Redesigning a nanobody against the DUF6854 domain-containing protein from Reyranella

The target is a DUF6854 domain-containing protein from Reyranella, and the sequence used here may be one domain of it: MTVTVVTRWTTPDAAASTAIAKRSKALWMKNGALDVRLNQIFTGPDTGNWLFIVVFADMAAYAKSFSTVSGSPDLQALLAENAKVGAVMHERMLLVGADI
The binder is a nanobody of 125 residues, and the starting design reads: QVQLQESGGGLVQPGGSLRLSCAASGLISSIEAMGWFRQAPGKEREFVAMIFRKIGYADYADSVKGRFTISRDNGKNTVYLQMDSLKPEDTAVYYCAAIYDYRTPRGQLVFRSSWGQGTQVTVSS

A model of the two together, with the target as the first chain:
Amino acid sequence: MTVTVVTRWTTPDAAASTAIAKRSKALWMKNGALDVRLNQIFTGPDTGNWLFIVVFADMAAYAKSFSTVSGSPDLQALLAENAKVGAVMHERMLLVGADI
Amino acid sequence: QVQLQESGGGLVQPGGSLRLSCAASGLISSIEAMGWFRQAPGKEREFVAMIFRKIGYADYADSVKGRFTISRDNGKNTVYLQMDSLKPEDTAVYYCAAIYDYRTPRGQLVFRSSWGQGTQVTVSS
Repeated sequence: MTVTVVTRWTTPDAAASTAIAKRSKALWMKNGALDVRLNQIFTGPDTGNWLFIVVFADMAAYAKSFSTVSGSPDLQALLAENAKVGAVMHERMLLVGADI
Repeated sequence: QVQLQESGGGLVQPGGSLRLSCAASGLISSIEAMGWFRQAPGKEREFVAMIFRKIGYADYADSVKGRFTISRDNGKNTVYLQMDSLKPEDTAVYYCAAIYDYRTPRGQLVFRSSWGQGTQVTVSS
């Protein structure tokens, strides 16, 4: 029963934001993530926006990772860099996998 | 800001029961989820249970499934952890946690977590 965090972003500088996302991926992978993806929305209402996606094995893995990372200096530095680029987080969703 | 106050910890014999409470104040309408973590001496803090505001979905660590139940009151500002069939392995400091978000005037979404100061649960054998 995977737990997935999806954040939706806009950025005026895709190259800079992509570089920051790569470092953010490394941070989350070091802290219990199974996978991290960065996708750009190509159709629909939020076309052009970016989704940063972090997958955890279960709720316990997510909760442990979140408790370690959310207040860490490393994450705060990455968020500050994103802010300097002009990137904006518009949405954050926690998804719990259904058994299918 | 969300502030959390735990209560209900104590000493109990194996097989006994205890009920923890956590009251939230501040930006309580911004809370997306509340839950419980625990930390035994010399161990890392571990997930116990979490309940989500909108869906009412609750999830548990495997070690406590069937013994612990998380619930919330009608006002949604207090969560409870009913702990039944307690074992010596459940001895720990139990921390309440909340995940919340809010939007700045410029539209930026900000997410935060808050932690209580913890309440001791001791299951003596």

Both chains are numbered sequentially from the first residue shown, so the nanobody numbers do not follow an antibody numbering scheme. Everything below is computed, not measured: the structures are models, and each outcome is a model's estimate of how good the interface looks.

The site on the target combines a helical surface with a strand. The helices offer mostly greasy side chains, including Trp28, Met59, Ala60, Tyr62, Ala63, Phe66, Leu75 and Leu79, with Lys64 and Ser67 among them and Ser70 in a loop. The strand running from Val88 to Arg92 offers backbone groups for hydrogen bonding as well as side chains, and Leu94 and Val96 add more greasy surface.

In the starting design, the binder's framework residues Phe37 and Phe47 lie against the helices, and Glu44 forms a salt bridge with the target's Lys64. CDR2 contributes Phe52, Tyr57 and Asp59. The long CDR3 does most of the rest, from Ile99 to Ser113, with Leu109 paired backbone to backbone with the target's Met89. This design is the first current lead.

The first candidate carries four CDR3 changes, p.Arg103Leu/p.Gly107Gln/p.Phe111Ser/p.Ser113Gly. In the lead, the Arg103 side chain hydrogen-bonds to the backbone of the target's His90, and Gly107 lightly touches Val88, Met89 and His90. Phe111 sits against Phe66, Met89 and Arg92, while Ser113 meets Phe66 and hydrogen-bonds to Ser70. When these changes are introduced into the current lead, predicted binding to the target is greatly weakened. The model does not settle on a reliable placement, so no new contacts can be read. One plausible reason is the loss of greasy surface when an aromatic ring becomes a small polar serine, but the four changes cannot be separated. The lead stays as it was.

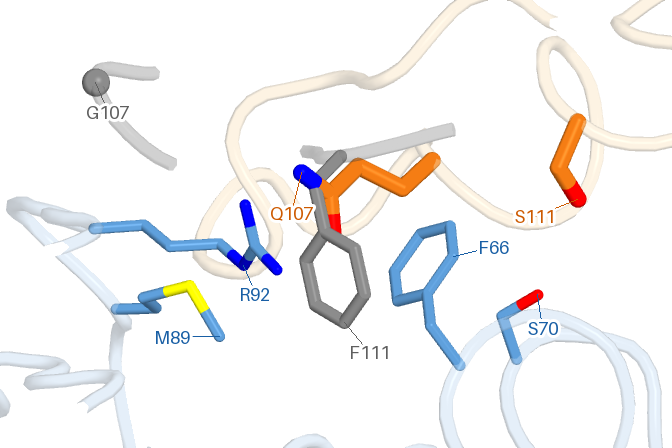
Close-up of p.Phe111Ser/p.Gly107Gln laid onto the earlier design's pose, with the old side chains gray, the new ones orange and the target's Phe66, Ser70, Met89 and Arg92 blue. In every panel, a dashed line is a polar contact in that particular model; some don't hold up in repeat predictions, and the text doesn't count them.

Next comes p.Arg103Ser/p.Ser113Arg, again in CDR3. Arg103 holds the backbone of the target's His90 through its side chain, and Ser113 touches Phe66 and hydrogen-bonds to Ser70. All told, the p.Arg103Ser/p.Ser113Arg variant is predicted to bind the target more weakly. Ser103 has no lasting contact with the target. Arg113 lies against Phe66 and Ser67 and hydrogen-bonds to the backbone of Ser67, so it finds new partners of its own. The shorter serine probably cannot replace what Arg103 did, though the pair was only tried together. The lead is unchanged.

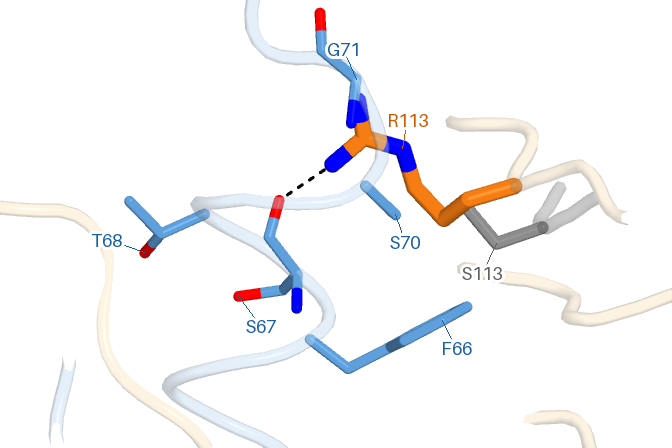
Close-up of p.Ser113Arg, with the target's Phe66, Ser67, Thr68, Ser70 and Gly71.

The third candidate is p.Gly107Arg/p.Phe111Tyr. Gly107 makes only light contact with Val88, Met89 and His90 of the target, while Phe111 rests on Phe66, Met89 and Arg92. I'd call p.Gly107Arg/p.Phe111Tyr a heavy loser for predicted binding to the target. The model gives no trustworthy position for either new side chain. Arginine is far bulkier than glycine and may not fit where the loop runs close to the strand, but nothing here separates that from the effect of the added tyrosine hydroxyl. The lead is kept.

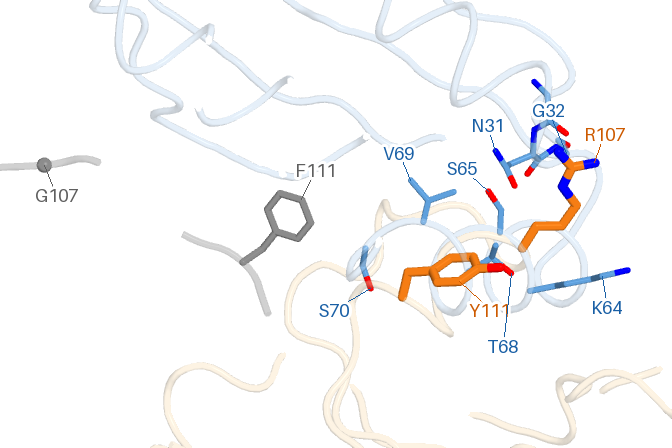
Close-up of p.Phe111Tyr/p.Gly107Arg laid onto the earlier design's pose, with target residues including Lys64, Ser65, Thr68, Val69 and Ser70.

Two neighbors in CDR3 change in p.Gln108Leu/p.Leu109Arg. Gln108 lies against the target's Val88 and its side chain hydrogen-bonds to the backbone of Met89. Leu109 pairs backbone to backbone with Met89 and covers Met89, His90, Glu91 and Arg92. p.Gln108Leu/p.Leu109Arg, compared with the current lead, is predicted to reduce affinity for the target severely. No dependable pose emerges, so the new contacts are unknown. The changes swap a polar side chain for a greasy one and a greasy one for a charged one, and the new arginine would sit near the target's own Arg92, which is likely unfavorable. The lead does not move.

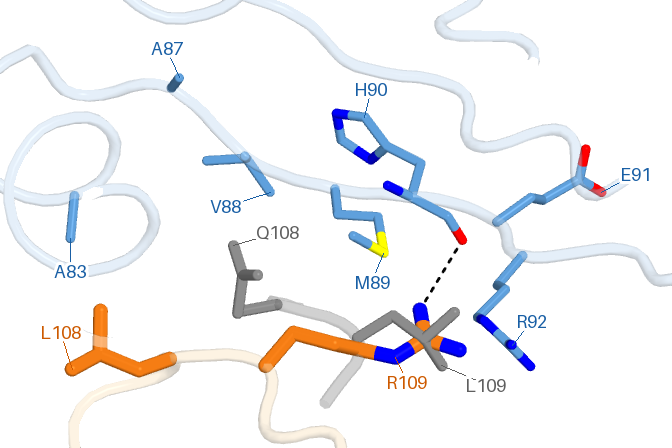
Close-up of p.Leu109Arg/p.Gln108Leu, with target residues including Val88, Met89, His90, Glu91 and Arg92.

The candidate p.Tyr57Lys/p.Leu109Met touches CDR2 and CDR3. Tyr57 sits against the target's Val96, and Leu109 has the strand contacts just described. When p.Tyr57Lys/p.Leu109Met is introduced into the current lead, predicted binding to the target is left essentially unchanged. Lys57 only grazes Met1. Met109 keeps the backbone pairing with Met89 and the contacts with Met89, His90 and Glu91, but not the one with Arg92. Elsewhere, the binder's Asp101 gains a salt bridge with Arg92. Methionine is greasy and close to leucine in size, which probably explains why most of the strand contact survives. Neither change is carried forward.

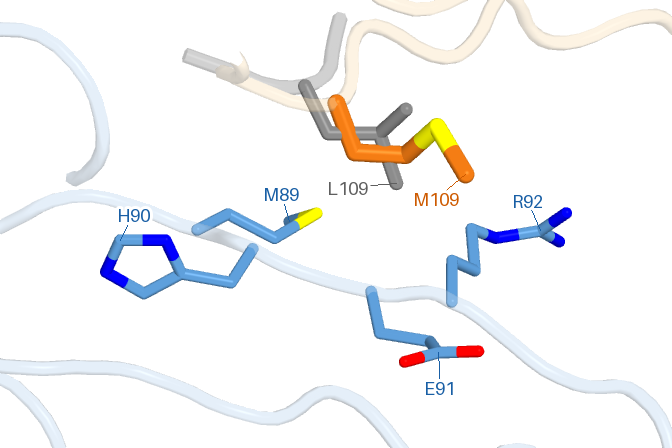
Close-up of p.Leu109Met, with the target's Met89, His90, Glu91 and Arg92.

Four CDR3 changes arrive together in p.Ile99Phe/p.Gln108Asn/p.Arg112Lys/p.Ser113Thr. Ile99 sits against the target's Tyr62 and Phe66, Gln108 meets Val88 and the backbone of Met89, Arg112 has no lasting contact, and Ser113 reaches Phe66 and Ser70. All told, this four-change variant is predicted to bind the target more strongly. Phe99 touches Phe66, Asn108 retains both of glutamine's contacts, Lys112 still touches nothing, and Thr113 only grazes Phe66 and Ser70. The listed contacts are no richer than before, so they do not explain the gain. All four changes are carried forward, and this variant is the new lead.

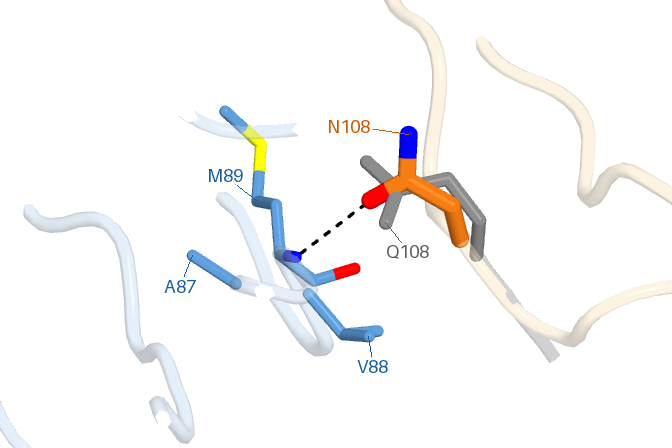
Close-up of p.Gln108Asn, with the target's Ala87, Val88 and Met89.

A single change follows in CDR2, p.Tyr57Arg. In this lead, Tyr57 rests on the target's Met59. I'd call p.Tyr57Arg a winner for predicted binding to the target. Because it is tried alone, the gain belongs to this change. Arg57 makes only slight contact with Met1 and Val96, however, so the contacts themselves do not show why it helps. Arg57 is carried forward in the new lead.

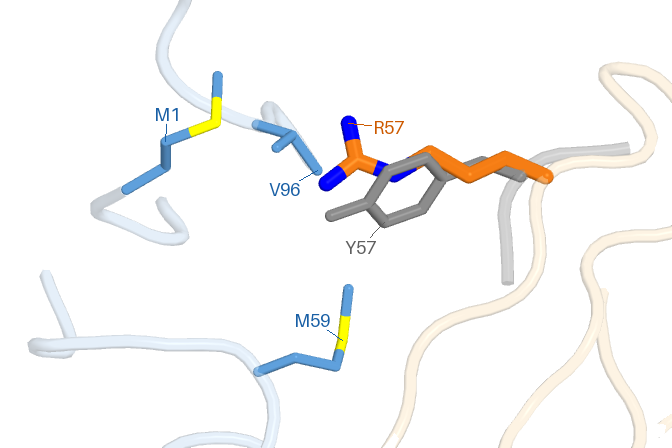
Close-up of p.Tyr57Arg, with the target's Met1, Met59 and Val96.

Back in CDR3, the next candidate is p.Pro105Asp/p.Val110Leu. Neither Pro105 nor Val110 has a lasting contact with the target. p.Pro105Asp/p.Val110Leu, compared with the current lead, is predicted to enhance affinity for the target. Asp105 still touches nothing, while Leu110 just reaches Leu79. The larger shift is at the binder's Phe99, which now also meets Tyr62, Ala63 and Ser67. Leucine's extra length plausibly accounts for the new touch on Leu79, but the gain cannot be divided between the two changes. Both enter the new lead.

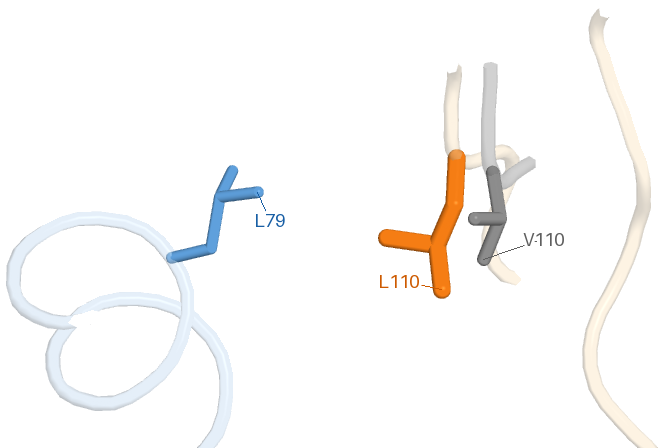
Close-up of p.Val110Leu, with the target's Leu79.

The candidate p.Arg103Tyr/p.Thr113Ser revisits two CDR3 positions. The Arg103 side chain hydrogen-bonds to the backbone of His90. Thr113 now lies against Ser67 and hydrogen-bonds to Ser70 through both its backbone and its side chain. When p.Arg103Tyr/p.Thr113Ser is introduced into the current lead, predicted binding to the target is weakened. Tyr103 keeps the hydrogen bond to His90, and Ser113 keeps only a hydrogen bond to Ser70. Leu109 gains contact with His90, but Phe99 loses Tyr62, Ala63 and Ser67. Serine lacks threonine's methyl group, which may be why the contact with Ser67 goes. The lead stands.

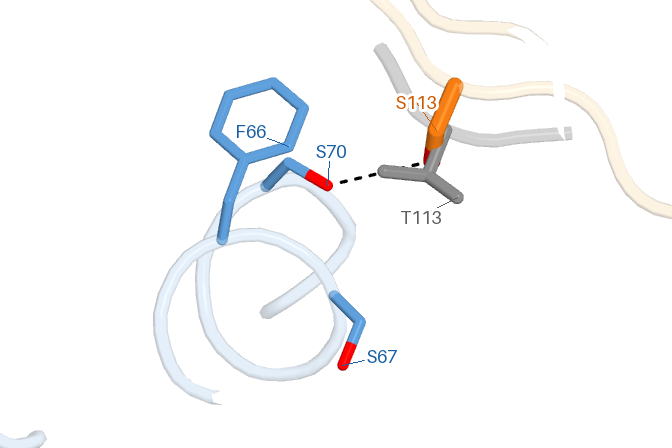
Close-up of p.Thr113Ser, with the target's Phe66, Ser67 and Ser70.

In CDR2, p.Phe52Leu/p.Lys54Arg alters one contact residue and one bystander. Phe52 sits against the target's Met59 and Leu94, and Lys54 has no lasting contact. All told, the p.Phe52Leu/p.Lys54Arg variant is predicted to bind the target more weakly. Leu52 keeps Met59 but not Leu94, and Arg54 still touches nothing. The binder's Glu32 gains a salt bridge with Arg92, while Glu44 loses its salt bridge with Lys64 and Phe111 loses Trp28. The smaller leucine may cover less greasy surface here, but this pair does not isolate its effect. The lead remains in place.

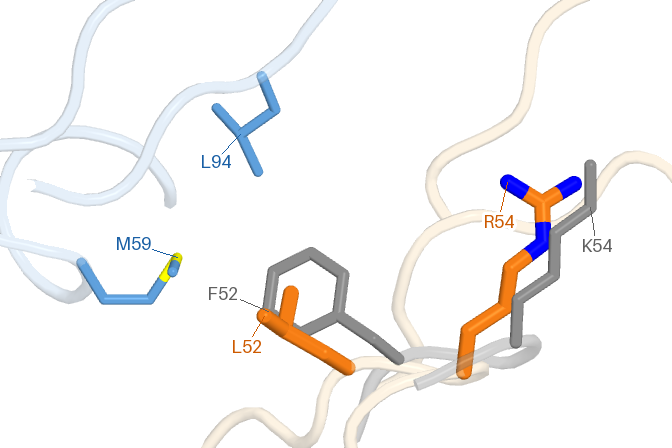
Close-up of p.Phe52Leu/p.Lys54Arg, with the target's Met59 and Leu94.

The candidate p.Arg53Trp/p.Lys112Gln changes one residue in CDR2 and one in CDR3. Arg53 has no lasting contact, and Lys112 lightly touches the target's Phe66 and Ser70. I'd call p.Arg53Trp/p.Lys112Gln a loser for predicted binding to the target. Neither Trp53 nor Gln112 makes a lasting contact. The losses lie elsewhere: Asp101 gives up its salt bridge with Arg92, Leu109 its contact with Arg92, and Phe111 its contact with Trp28. Why these changes should disturb those residues is not clear from the contacts. The lead is retained.

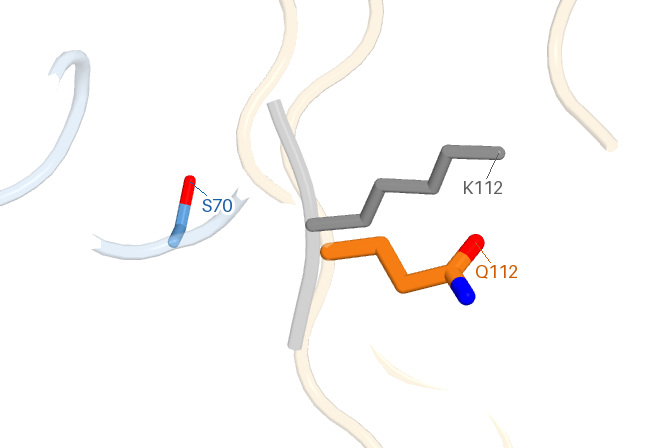
Close-up of p.Lys112Gln, with the target's Ser70.

Next is p.Asp59Ser/p.Phe99Ile, pairing CDR2 with CDR3. Asp59 rests on the target's Met59, and Phe99 spans Tyr62, Ala63, Phe66 and Ser67. p.Asp59Ser/p.Phe99Ile, compared with the current lead, is predicted to reduce affinity for the target. Ser59 keeps its contact with Met59, but Ile99 retains only Phe66. The Asp101 salt bridge with Arg92, the contact of Phe111 with Trp28 and that of Thr113 with Ser67 also disappear. Isoleucine is smaller than phenylalanine and has no aromatic ring, which likely explains its narrower reach. The lead holds.

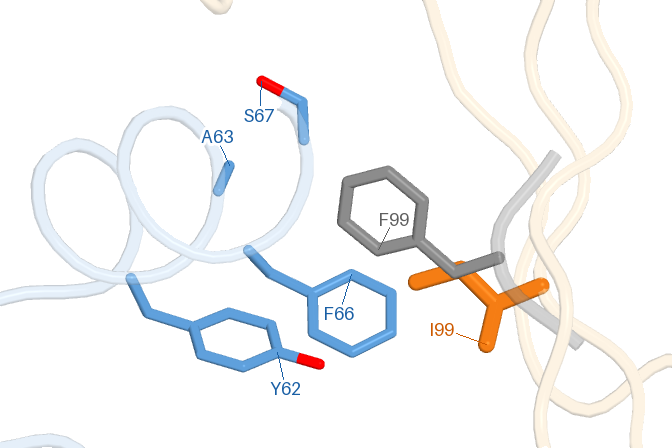
Close-up of p.Phe99Ile, with the target's Tyr62, Ala63, Phe66 and Ser67.

The candidate p.Ser29Phe/p.Arg103Pro joins CDR1 to CDR3. Ser29 has no lasting contact with the target, while the Arg103 side chain hydrogen-bonds to the backbone of His90. When p.Ser29Phe/p.Arg103Pro is introduced into the current lead, predicted binding to the target is greatly weakened. Neither Phe29 nor Pro103 finds a steady partner, and Phe99 loses Tyr62 while Thr113 loses Ser67. Proline's side chain cannot form a hydrogen bond, so the link to His90 is necessarily lost, though Phe29 may also contribute. The lead is not replaced.

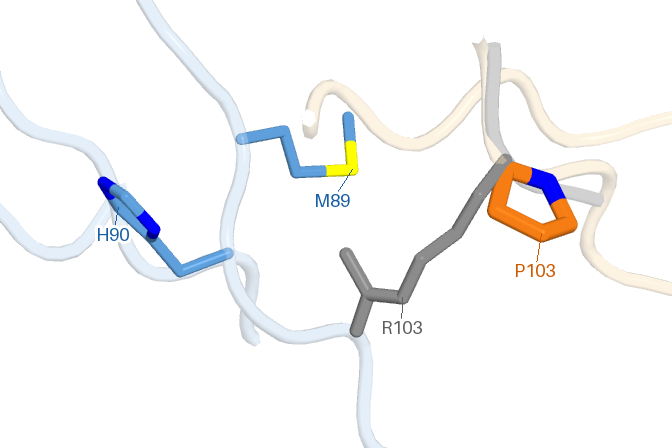
Close-up of p.Arg103Pro, with the target's Met89 and His90.

CDR2 and CDR3 change together in p.Phe52Leu/p.Phe99Ala. Phe52 meets the target's Met59 and Leu94, and Phe99 covers Tyr62, Ala63, Phe66 and Ser67. All told, the p.Phe52Leu/p.Phe99Ala variant is predicted to bind the target much more weakly. Leu52 barely reaches Leu94, and Ala99 has no steady contact at all. Glu32 gains a salt bridge with Arg92, but Asp101 loses its own to the same residue, and Phe111 loses Trp28 and Ser70. Alanine is probably too small to fill the space left by the phenylalanine ring. The lead persists.

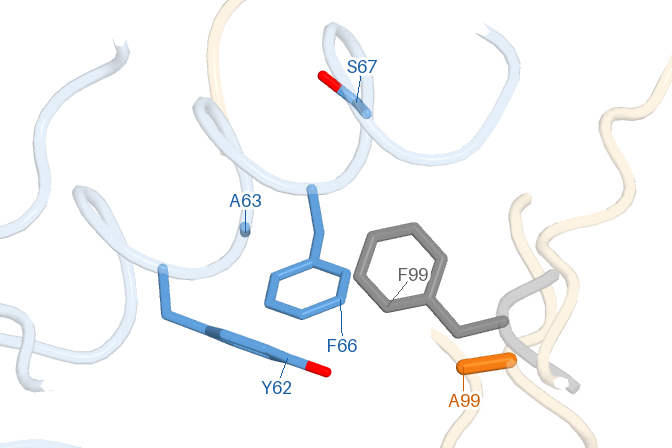
Close-up of p.Phe52Leu/p.Phe99Ala, with the target's Tyr62, Ala63, Phe66 and Ser67 drawn around position 99.

The candidate p.Glu32Val/p.Phe52Leu alters CDR1 and CDR2. Glu32 has no lasting contact, and Phe52 rests on the target's Met59 and Leu94. I'd call p.Glu32Val/p.Phe52Leu a winner for predicted binding to the target. Val32 lightly touches Tyr62 and Leu94, and Leu52 keeps both of phenylalanine's contacts. Met50 gains Tyr62, Arg57 gains Val96 and Leu109 gains His90. In exchange, Phe37 loses Ser67, Glu44 its salt bridge with Lys64, and Phe99 its contact with Tyr62. Swapping a charged side chain for a greasy one plausibly suits this greasy patch, although the two changes share the credit. Both are carried forward in the new lead.

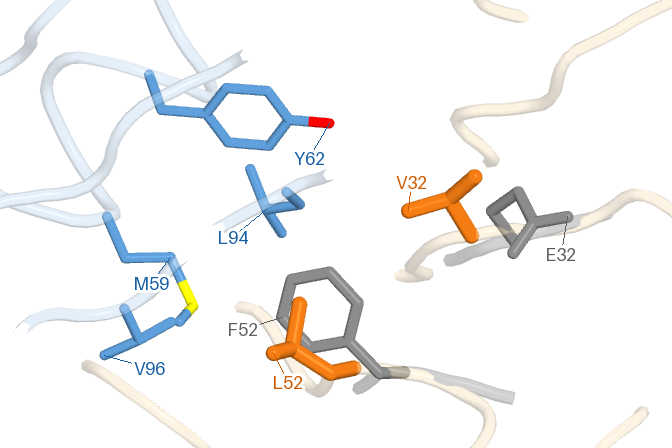
Close-up of p.Phe52Leu/p.Glu32Val, with the target's Met59, Tyr62, Leu94 and Val96.

In p.Leu52Ile/p.Phe111Tyr, one CDR2 and one CDR3 residue change. Leu52 sits against Met59 and Leu94. Phe111 now reaches the target's Trp28, Phe66, Ser70, Leu75 and Arg92. p.Leu52Ile/p.Phe111Tyr, compared with the current lead, is predicted to reduce affinity for the target sharply. Ile52 only grazes its two partners. Tyr111 keeps most of its contacts and adds Met89, but loses Trp28, and the backbone hydrogen bond from Thr113 to Ser70 goes too. Placing a polar hydroxyl in largely greasy surroundings may be costly, though Ile52 could share the blame. The lead stays put.

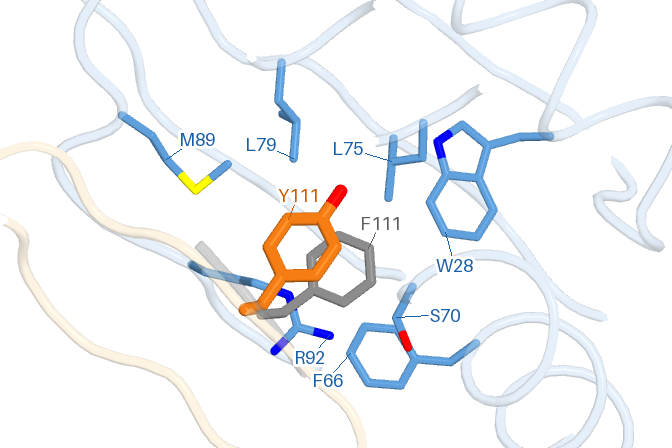
Close-up of p.Phe111Tyr, with target residues including Trp28, Phe66, Ser70, Leu75 and Arg92.

The CDR3 pair p.Gly107Ala/p.Leu109Asn comes next. Gly107 lightly touches the target's Val88 and Met89. Leu109 pairs backbone to backbone with Met89, makes a further backbone hydrogen bond to Arg92, and covers residues 89 to 92. When p.Gly107Ala/p.Leu109Asn is introduced into the current lead, predicted binding to the target is severely weakened. Ala107 grazes Ala87 and Val88, while Asn109 touches only Met89 and loses its backbone hydrogen bonds. The side-chain hydrogen bonds of Arg103 and Asn108 also vanish, as does Leu110's contact with Leu79, and Phe99's regained contact with Tyr62 does not compensate. Polar asparagine is probably a poor stand-in for greasy leucine, but the effect of Ala107 is not isolated. The lead survives.

The candidate p.Gly107Arg/p.Phe111Leu stays in CDR3. Gly107 has its light contact with Val88 and Met89, and Phe111 its broad set of helix contacts plus Arg92. All told, the p.Gly107Arg/p.Phe111Leu variant is predicted to bind the target far more weakly. Leu111 keeps every one of phenylalanine's listed partners. Arg107 lies against Ala83, hydrogen-bonds through its side chain to the backbone of Gly86, and takes up a backbone pairing with Met89. Meanwhile Leu109 loses its own pairing with Met89, Asn108 switches from the backbone of Met89 to that of Leu79, and Arg103 gains a hydrogen bond to the backbone of Met89. The bulk of Arg107 may be what displaces the loop along the strand. The lead is untouched.

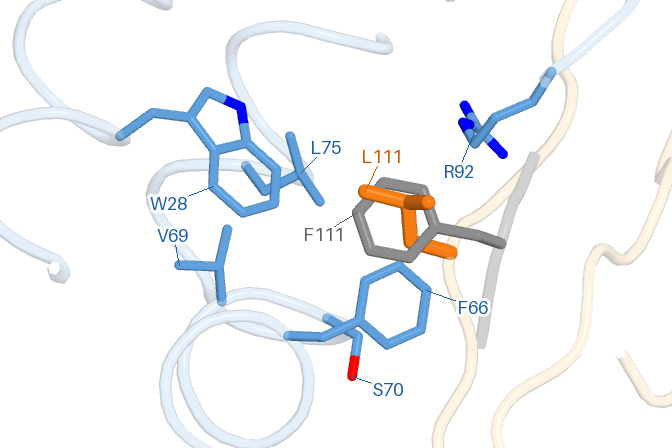
Close-up of p.Phe111Leu, with target residues including Trp28, Phe66, Ser70, Leu75 and Arg92.

A lone CDR3 change, p.Asn108Leu, is the next candidate. The Asn108 side chain hydrogen-bonds to the backbone of the target's Met89. I'd call p.Asn108Leu a heavy loser for predicted binding to the target. Leu108 merely brushes Ala83. Leu109 loses its backbone pairing with Met89 and its contact with His90, while Phe111 gains Val69. Leucine's side chain cannot form a hydrogen bond, which likely accounts for the lost link to Met89, and here no second change clouds the result. The lead is again unchanged.

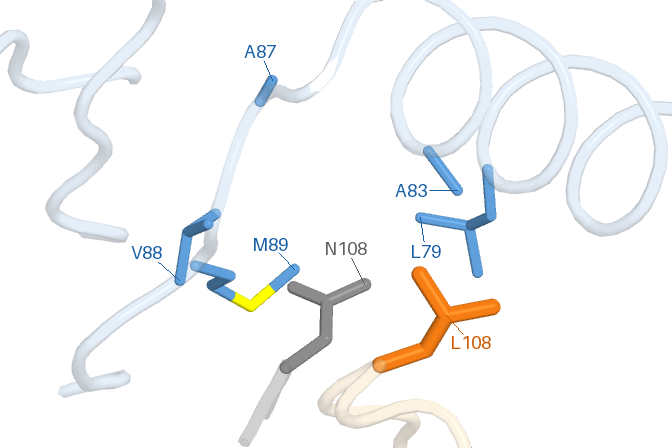
Close-up of p.Asn108Leu, with the target's Leu79, Ala83, Ala87, Val88 and Met89.

The best design overall is therefore the p.Glu32Val/p.Phe52Leu variant, which also carries the earlier gains at positions 57, 99, 105, 108, 110, 112 and 113. It is predicted to bind far better than the starting design, and its modelled interface is confident. Its sequence is: QVQLQESGGGLVQPGGSLRLSCAASGLISSIVAMGWFRQAPGKEREFVAMILRKIGRADYADSVKGRFTISRDNGKNTVYLQMDSLKPEDTAVYYCAAFYDYRTDRGNLLFKTSWGQGTQVTVSS

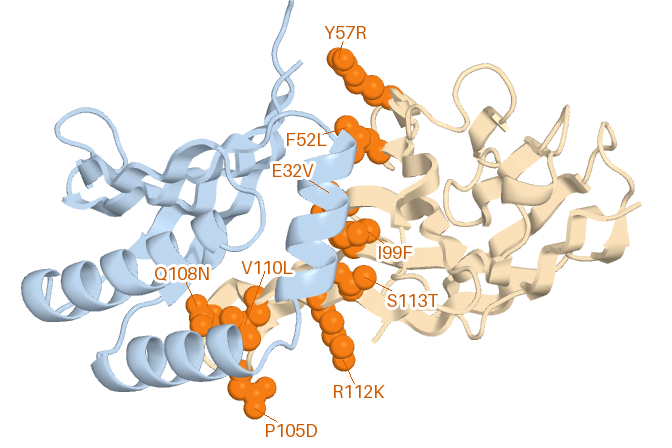
The whole final complex, with the target in pale blue, the binder in pale orange and the side chains that differ from the start as orange spheres.

What does this target want from a binder? The predictions favor, first, a CDR3 that stays paired with the strand from Met89 to Arg92. Position 109 needs a greasy side chain: leucine serves, methionine appears tolerable, and arginine and asparagine both appear in candidates that fare far worse. Position 108 needs a polar side chain that can hydrogen-bond to the backbone of Met89. Asparagine and glutamine both do this, and leucine fails even when tried alone. Glycine is the safest choice at 107, since glutamine, arginine and alanine all occur in much weaker candidates, though always with partners.

Against the helices, the predictions favor aromatic phenylalanine at 99, where isoleucine and alanine touch less, and at 111, where serine, tyrosine and leucine all accompany large losses. None of these was tested alone. Leucine at 110 adds a contact with Leu79. Threonine at 113 suits Ser67 and Ser70 better than serine appears to, with glycine and arginine also found in weaker candidates. Arginine at 103 is worth keeping for its hydrogen bond to His90, but that bond is not sufficient, since tyrosine preserves it in a candidate that still loses ground.

In CDR2, arginine at 57 is the one gain that stands on its own, even if its contacts do not explain it. Leucine at 52 depends on its company: it appears in two weaker candidates and succeeds alongside valine at 32. A salt bridge from Glu44 to Lys64 seems dispensable, because the best design does without it, whereas the one from Asp101 to Arg92 remains. Above all, the predictions advise against putting charge or bulk where CDR3 meets the strand, and against trimming the aromatic side chains that cover the helices.